Client: Which surface does my antibody Fv cover? The target is the inhibitor I9 domain of bonobo proprotein convertase subtilisin/kexin type 9 (PCSK9).

Target: TYVVVLKEETHLSQSERTARRLQAQAAHRGYLTKILHVFHGLLPGFLVKMSGDLLELALKLPHVDYIEEDSSV

Starting Fv: VH: EVQLVQSGAEVKKPGSSVKVSCKASGGTSNRYAYSWVRQAPGQGLEWMGVIYLIDGNTNYAQKFQGRVTITADESTSTAYMELSSLRSEDTAVYYCARGLVGMPALESWGQGTLVTVSS VL: NFMLTQPHSVSESPGKTVTISCTRSSGDIVIFLVQWYQQRPGSAPTTVIYEGNNRPSGVPDRFSGSIDSSSNSASLTISGLKTEDEADYYCQSEDDDGKIEVFGGGTKLTVL

In silico complex, binder last:
Amino acid sequence: TYVVVLKEETHLSQSERTARRLQAQAAHRGYLTKILHVFHGLLPGFLVKMSGDLLELALKLPHVDYIEEDSSV
Amino acid sequence: EVQLVQSGAEVKKPGSSVKVSCKASGGTSNRYAYSWVRQAPGQGLEWMGVIYLIDGNTNYAQKFQGRVTITADESTSTAYMELSSLRSEDTAVYYCARGLVGMPALESWGQGTLVTVSS
Amino acid sequence: NFMLTQPHSVSESPGKTVTISCTRSSGDIVIFLVQWYQQRPGSAPTTVIYEGNNRPSGVPDRFSGSIDSSSNSASLTISGLKTEDEADYYCQSEDDDGKIEVFGGGTKLTVL
Repeated sequence: TYVVVLKEETHLSQSERTARRLQAQAAHRGYLTKILHVFHGLLPGFLVKMSGDLLELALKLPHVDYIEEDSSV
Repeated sequence: EVQLVQSGAEVKKPGSSVKVSCKASGGTSNRYAYSWVRQAPGQGLEWMGVIYLIDGNTNYAQKFQGRVTITADESTSTAYMELSSLRSEDTAVYYCARGLVGMPALESWGQGTLVTVSS
Repeated sequence: NFMLTQPHSVSESPGKTVTISCTRSSGDIVIFLVQWYQQRPGSAPTTVIYEGNNRPSGVPDRFSGSIDSSSNSASLTISGLKTEDEADYYCQSEDDDGKIEVFGGGTKLTVL
């Protein structure tokens, strides 16, 4: 499970779009993904369950700042 | 199944403004985004901009930045596009279209509104 | 800024297969997936492919989408052509920011 953190100025609408873009591109590559939560407020981003194989792809998406692994899940 | 119903055709003089409406007959919600796309006679589709109801965010194509304003009234399920400082090259059919906030597809399209700009 | 380039026109006989290309001038087409729209004369556009290769409900499976990363292009393929497929077809994709959408110039498909 990963926390995808987006740049501070990113609107909620753009967070929703970025999460969908990740899912669409992952599906193209035969990977399953699940968006667990899209963050609202001062920390734009989303929580996603996905393979680590997708990290390089996710870092290329619009507005992505950094990605952290959430090992507690 | 939603139907997007647009306001009627308009004839405008250069330098004036036009405001086209787009009503979702089945209602709307904050999960939708409304886009405006125009098509000059015999020409292709040209994206103008979008409003996202979830947060009110708008994005406009650079060509129209400063001349276009896209708004929505969720209580009446109606989106609007206003284009100012009209010129003859703005003569076109103006379409509204909508999709879910995260989805790239414009799933529902209005019937189009012809705006003619002539002196 | 980027452009999506399509052939101006294509034609083919009923029952045959046609492919319409859409080449992105900059930015990776694998990242910025393509939508395809059909516009019949006198009508509003409708979606036939989204996110590269997905068909909306009601679109026949003879419509398919594909991507070629080496040429940075997408393709719409229509097999078993019918006269009702005669229309203008537009590809569309987002800019590098994901804020702006761009349409290709459109392709007129004639079915003879």

Consultant: Mostly an arginine-rich helix running from target Leu12 to Arg29, plus His11 and a patch from Leu57 to His63. Numbering is sequential along each chain. All binding effects here are estimated from structural models, and none has been tested experimentally.

Client: What does heavy-chain D55L/V101Q do?

Consultant: Predicted affinity decreases sharply. In CDR-H2, Asp55 hydrogen-bonds to the backbone of target Leu12 and Ser13 and to the Ser13 side chain, whereas leucine only rests against Leu12. Heavy-chain Gln101 adds a hydrogen bond to target Glu16. The lost aspartate network is the likelier cause, though neither mutation is isolated.

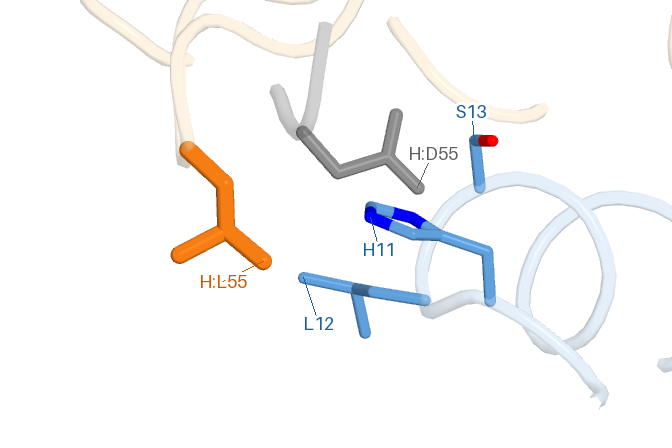
Heavy-chain D55L near target His11, Leu12 and Ser13, with the old side chain gray, the new one orange and target residues blue. Throughout, dashed lines are the polar contacts of just the one model drawn; the discussion ignores those that don't recur across predictions.

Client: And light-chain I31D, in CDR-L1?

Consultant: Predicted affinity is about unchanged, so the start remains the running best. Aspartate keeps the backbone hydrogen bond to target Gln25 and swaps packing against Gln25 and Lys60 for salt bridges to Arg29 and Lys60, apparently an even trade.

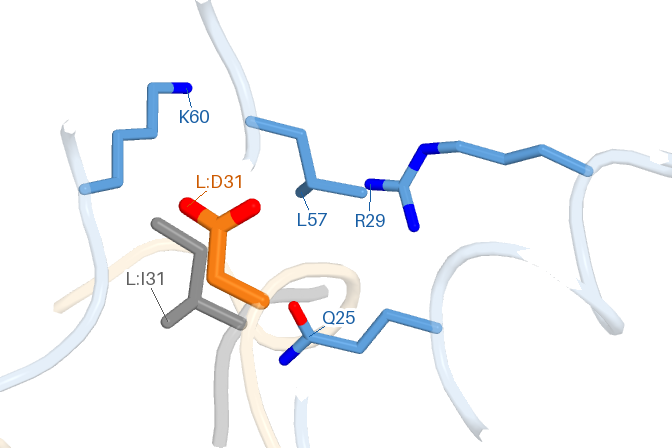
Light-chain I31D with target Gln25, Arg29 and Lys60.

Client: What about heavy-chain R31H/I54T?

Consultant: This mutant decreases predicted affinity. Histidine loses the arginine's salt bridge to target Glu16. Threonine hydrogen-bonds to Glu16 but gives up packing against target Ser13, and that neutral bond may be too little compensation.

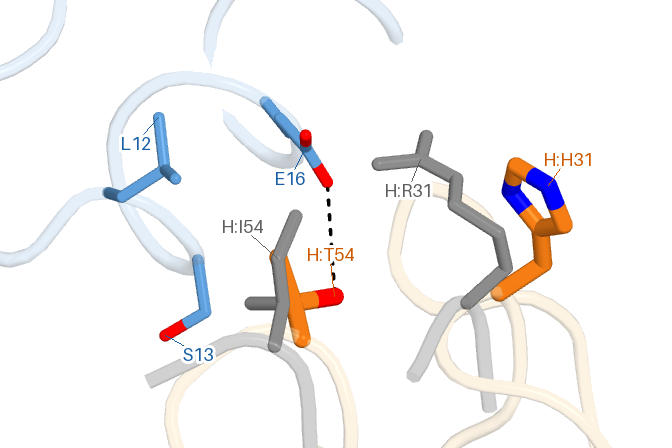
Heavy-chain R31H/I54T with target Leu12, Ser13 and Glu16.

Client: Heavy-chain D55L with light-chain I31Y?

Consultant: There is a large decrease in predicted affinity. Leucine again removes the hydrogen bonds to target Leu12 and Ser13, while tyrosine keeps contact with target Gln25 but not Lys60. Two poor mutants now share D55L, suggesting that the start of the helix needs aspartate's hydrogen-bond acceptors.

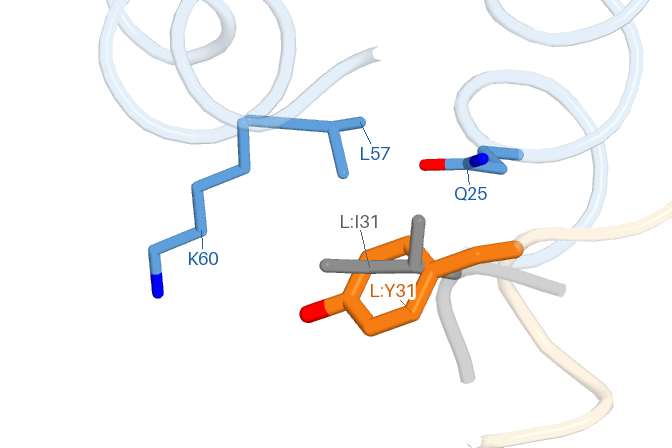
Light-chain I31Y with target Gln25, Leu57 and Lys60.

Client: How does light-chain V30I/I31D/F32N fare?

Consultant: Predicted affinity stays roughly level. Isoleucine packs against target Arg29, aspartate forms a salt bridge with it, and asparagine hydrogen-bonds to target Arg21. Lost packing, including phenylalanine's against target Pro62, may offset these gains.

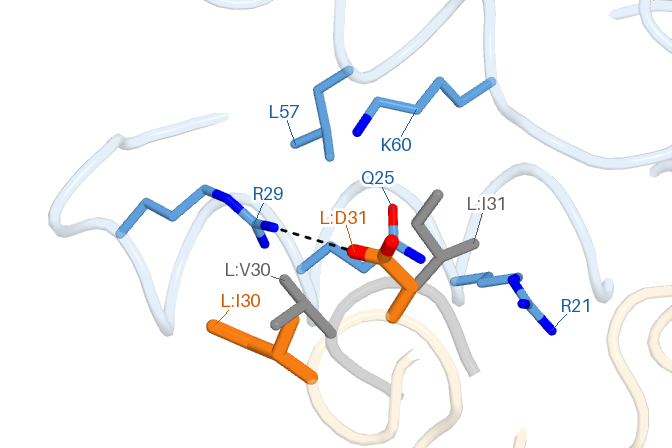
Light-chain V30I/I31D with target Arg21, Gln25, Arg29 and Lys60.

Client: And light-chain G52H/E101Y?

Consultant: Predicted affinity decreases. Histidine gains a hydrogen bond to target Gln25, but tyrosine replaces a CDR-L3 salt bridge to target Arg17 with a hydrogen bond and packing. That arginine may prefer a charged partner, although either mutation could be responsible.

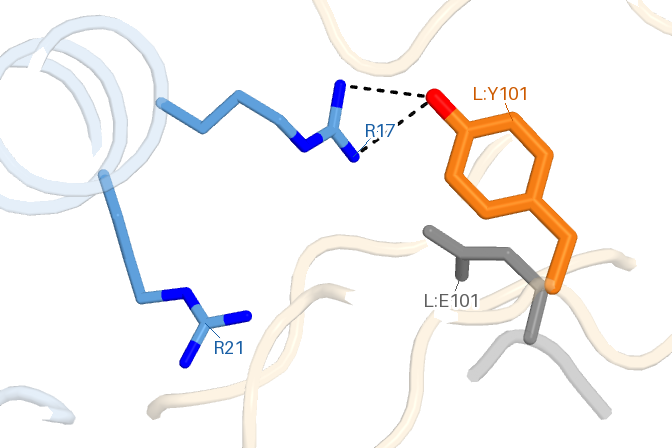
Light-chain E101Y with target Arg17 and Arg21.

Client: What happens with heavy-chain D55Q plus light-chain Y50E/E101D?

Consultant: Predicted affinity decreases greatly. The antibody can no longer be placed reliably, so its new contacts are unknown. The mutations alter both the aspartate that grips target Ser13 and a glutamate paired with target Arg17, but blame cannot be assigned.

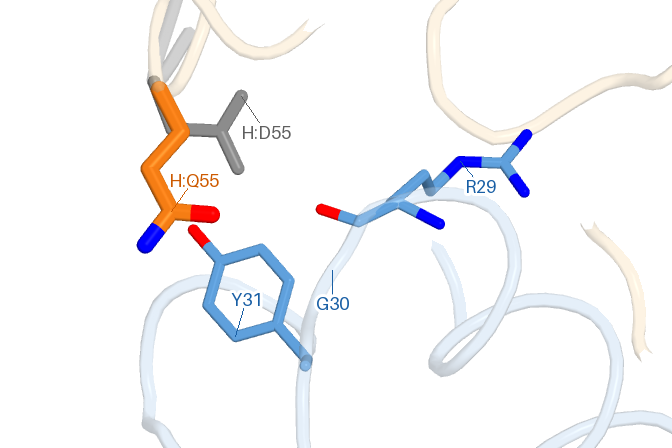
Heavy-chain D55Q, with the old binder laid onto the new pose, near target Arg29, Gly30 and Tyr31.

Client: Light-chain E51R/E94P/D97F?

Consultant: Again predicted affinity decreases steeply, with no trustworthy binding arrangement. Originally, light-chain Glu51 pairs with target Arg20, and light-chain Glu94 with target Arg17 and Arg21. Removing three acids and adding an arginine plausibly suits this positive surface badly.

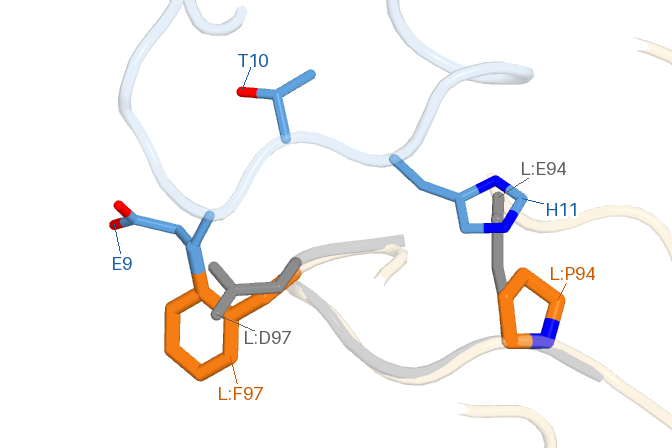
Light-chain E94P/D97F, with the old binder laid onto the new pose, near target Glu9, Thr10 and His11.

Client: How about heavy-chain G102S with light-chain V30I/I31D?

Consultant: Predicted affinity increases, and this mutant becomes the running best. In CDR-H3, serine packs against target Glu16, which glycine only grazed. Isoleucine reaches target His28, while aspartate trades packing against target Lys60 for a salt bridge to Arg29. The light-chain pair appeared earlier in a neutral mutant, which hints at the serine without isolating it.

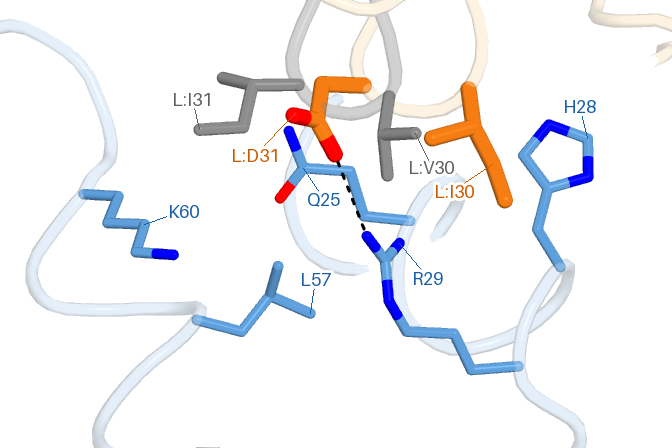
Light-chain V30I/I31D with target Gln25, His28, Arg29 and Lys60.

Client: On that background, what does heavy-chain V101Y do?

Consultant: It decreases predicted affinity. Tyrosine keeps valine's contact with target Ser13 and adds packing and a hydrogen bond to Glu16. However, CDR-H2 loses contacts with target Leu12 and Ser13, so the bulky ring may disturb that neighboring loop.

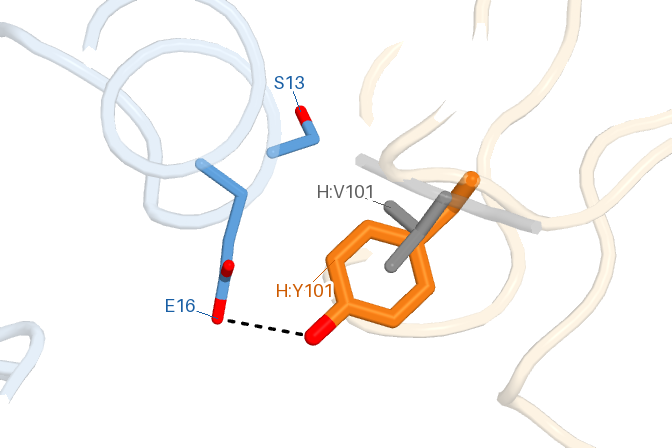
Heavy-chain V101Y with target Ser13 and Glu16.

Client: And light-chain D31L/K99D?

Consultant: Predicted affinity hardly moves, so neither is kept. Leucine gives up the salt bridge to target Arg29 and packs against Lys60, while the new aspartate hydrogen-bonds to target Gln14. Light-chain position 31 seems to accept either charge pairing or hydrophobic contact.

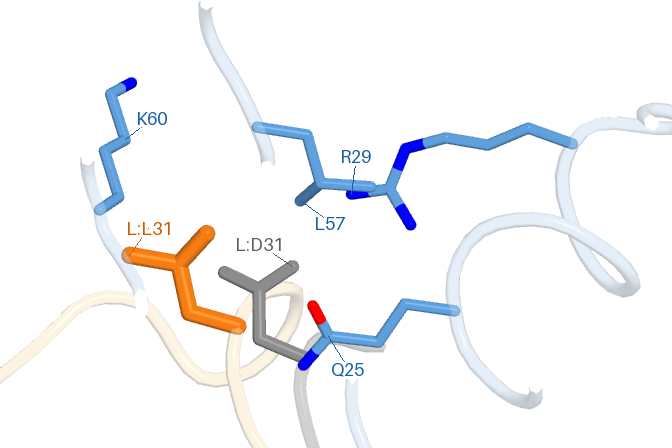
Light-chain D31L with target Gln25, Arg29 and Lys60.

Client: What about light-chain F32N alone?

Consultant: Predicted affinity increases slightly, and the mutation joins the running best. Phenylalanine lay against target Arg21, whereas asparagine hydrogen-bonds to it, perhaps a better match for its polar tip. CDR-H3 also gains backbone hydrogen bonds to target Arg17, though other contacts are lost.

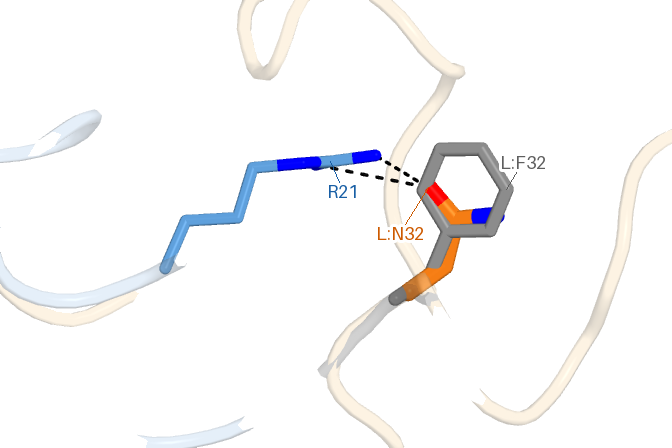
Light-chain F32N with target Arg21.

Client: Heavy-chain M103L with light-chain V34A?

Consultant: There is no appreciable change in predicted affinity, and the running best stands. Leucine reproduces methionine's packing against target Arg20 and its backbone hydrogen bond to Arg17. Light-chain position 34 makes no lasting target contact in either form.

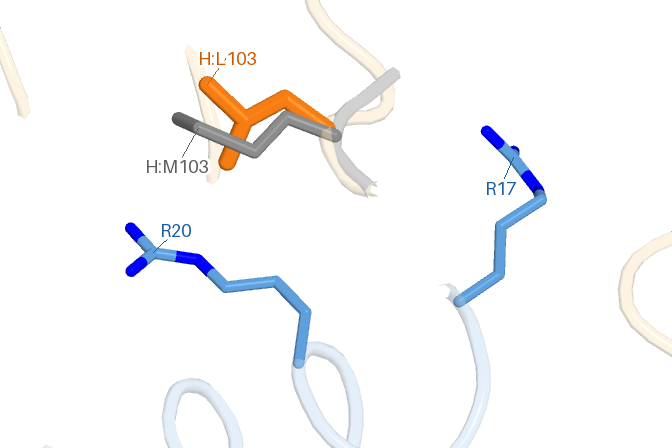
Heavy-chain M103L with target Arg17 and Arg20.

Client: What comes of heavy-chain Y52E/I54N with light-chain N32Y?

Consultant: A large decrease in predicted affinity. Heavy-chain Tyr52 and Ile54 together covered target Leu12, Ser13 and Arg17. Glutamate offers only a hydrogen bond to Ser13, asparagine scarcely reaches Leu12, and heavy-chain Asp55 loses its bonds to both. The light-chain tyrosine turns a hydrogen bond to target Arg21 into packing. I suspect the disrupted CDR-H2, though all three mutations are confounded.

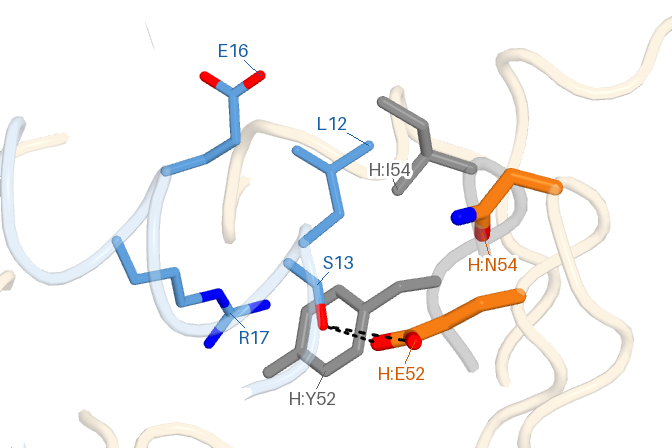
Heavy-chain Y52E/I54N with target Leu12, Ser13, Glu16 and Arg17.

Client: And heavy-chain M103L with light-chain P56H?

Consultant: Predicted affinity is essentially the same, so neither carries forward. Leucine again lies against target Arg20, and light-chain position 56 has no stable target contact before or after.

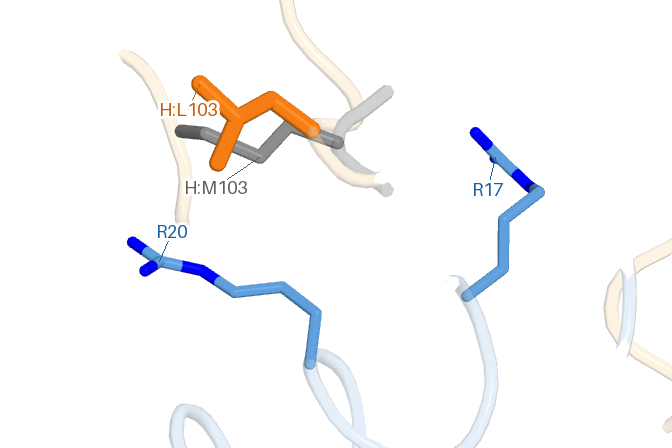
Heavy-chain M103L beside target Arg17 and Arg20.

Client: How does heavy-chain N57L with light-chain V34A do?

Consultant: Predicted affinity increases, and both enter the running best. Asparagine touched target His11 and hydrogen-bonded to Ser13. Leucine forgoes that bond but packs against both His11 and Gln14. Alanine still makes no steady contact and was part of a neutral mutant, so leucine's broader packing is the likelier explanation.

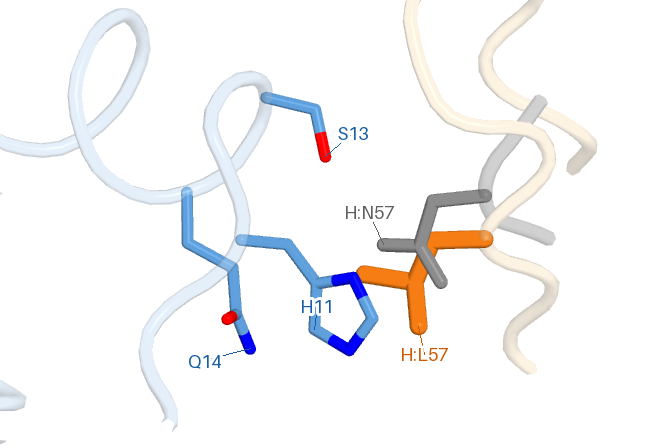
Heavy-chain N57L with target His11, Ser13 and Gln14.

Client: Light-chain K99M?

Consultant: Predicted affinity holds about steady, and the mutation is not kept. Both side chains only brush target Gln14 and His63, so the charge probably matters little here.

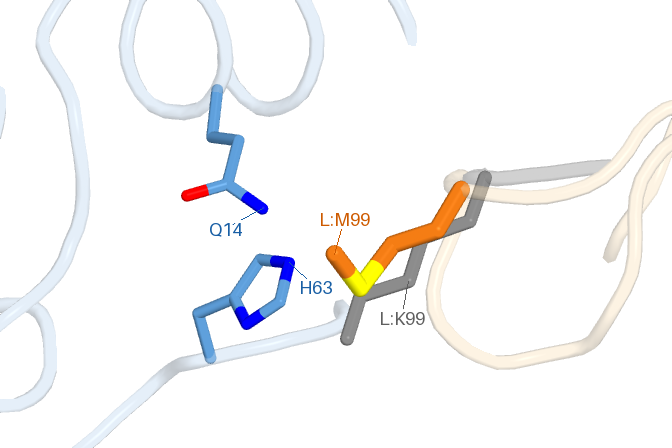
Light-chain K99M with target Gln14 and His63.

Client: Which design is best overall?

Consultant: The one with heavy-chain N57L/G102S and light-chain V30I/I31D/F32N/V34A. Its predicted affinity is far above the start's, and its interface is modeled with confidence.

Final Fv: VH: EVQLVQSGAEVKKPGSSVKVSCKASGGTSNRYAYSWVRQAPGQGLEWMGVIYLIDGLTNYAQKFQGRVTITADESTSTAYMELSSLRSEDTAVYYCARGLVSMPALESWGQGTLVTVSS VL: NFMLTQPHSVSESPGKTVTISCTRSSGDIIDNLAQWYQQRPGSAPTTVIYEGNNRPSGVPDRFSGSIDSSSNSASLTISGLKTEDEADYYCQSEDDDGKIEVFGGGTKLTVL

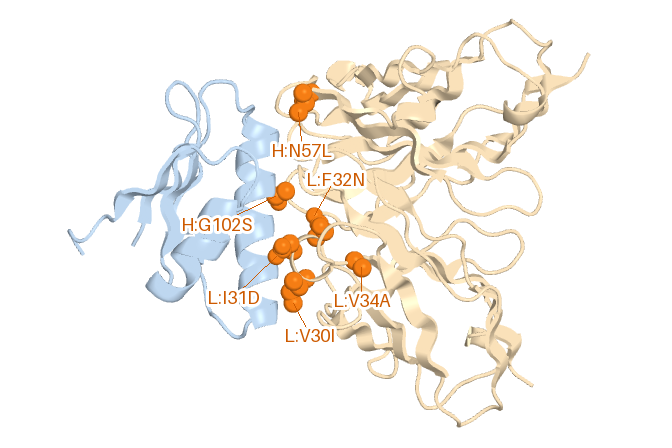
The whole final complex, with the target pale blue, the binder pale orange and side chains that differ from the start as orange spheres.

Client: So what does this target want from a binder?

Consultant: At the start of the helix, the predictions favor heavy-chain Asp55 hydrogen-bonding to target Leu12 and Ser13, flanked by aromatic or aliphatic packing from heavy-chain Tyr52, Ile54 and Leu57. Near target Glu16, they favor heavy-chain Arg31 as a charge partner, with compact side chains at heavy-chain 101 and 102.

Along the basic face, they favor acids: light-chain Glu51, Glu94 and Glu101 against target Arg17, Arg20 and Arg21, with a small benefit from light-chain Asn32. Light-chain positions 31 and 99 appear tolerant, and heavy-chain 103 takes methionine or leucine.

They argue against replacing heavy-chain Asp55, stripping the packing beside it, putting a large ring at heavy-chain 101, or removing the acids that meet the central arginines. An added hydrogen bond does not ensure higher predicted affinity when established contacts are lost along the way.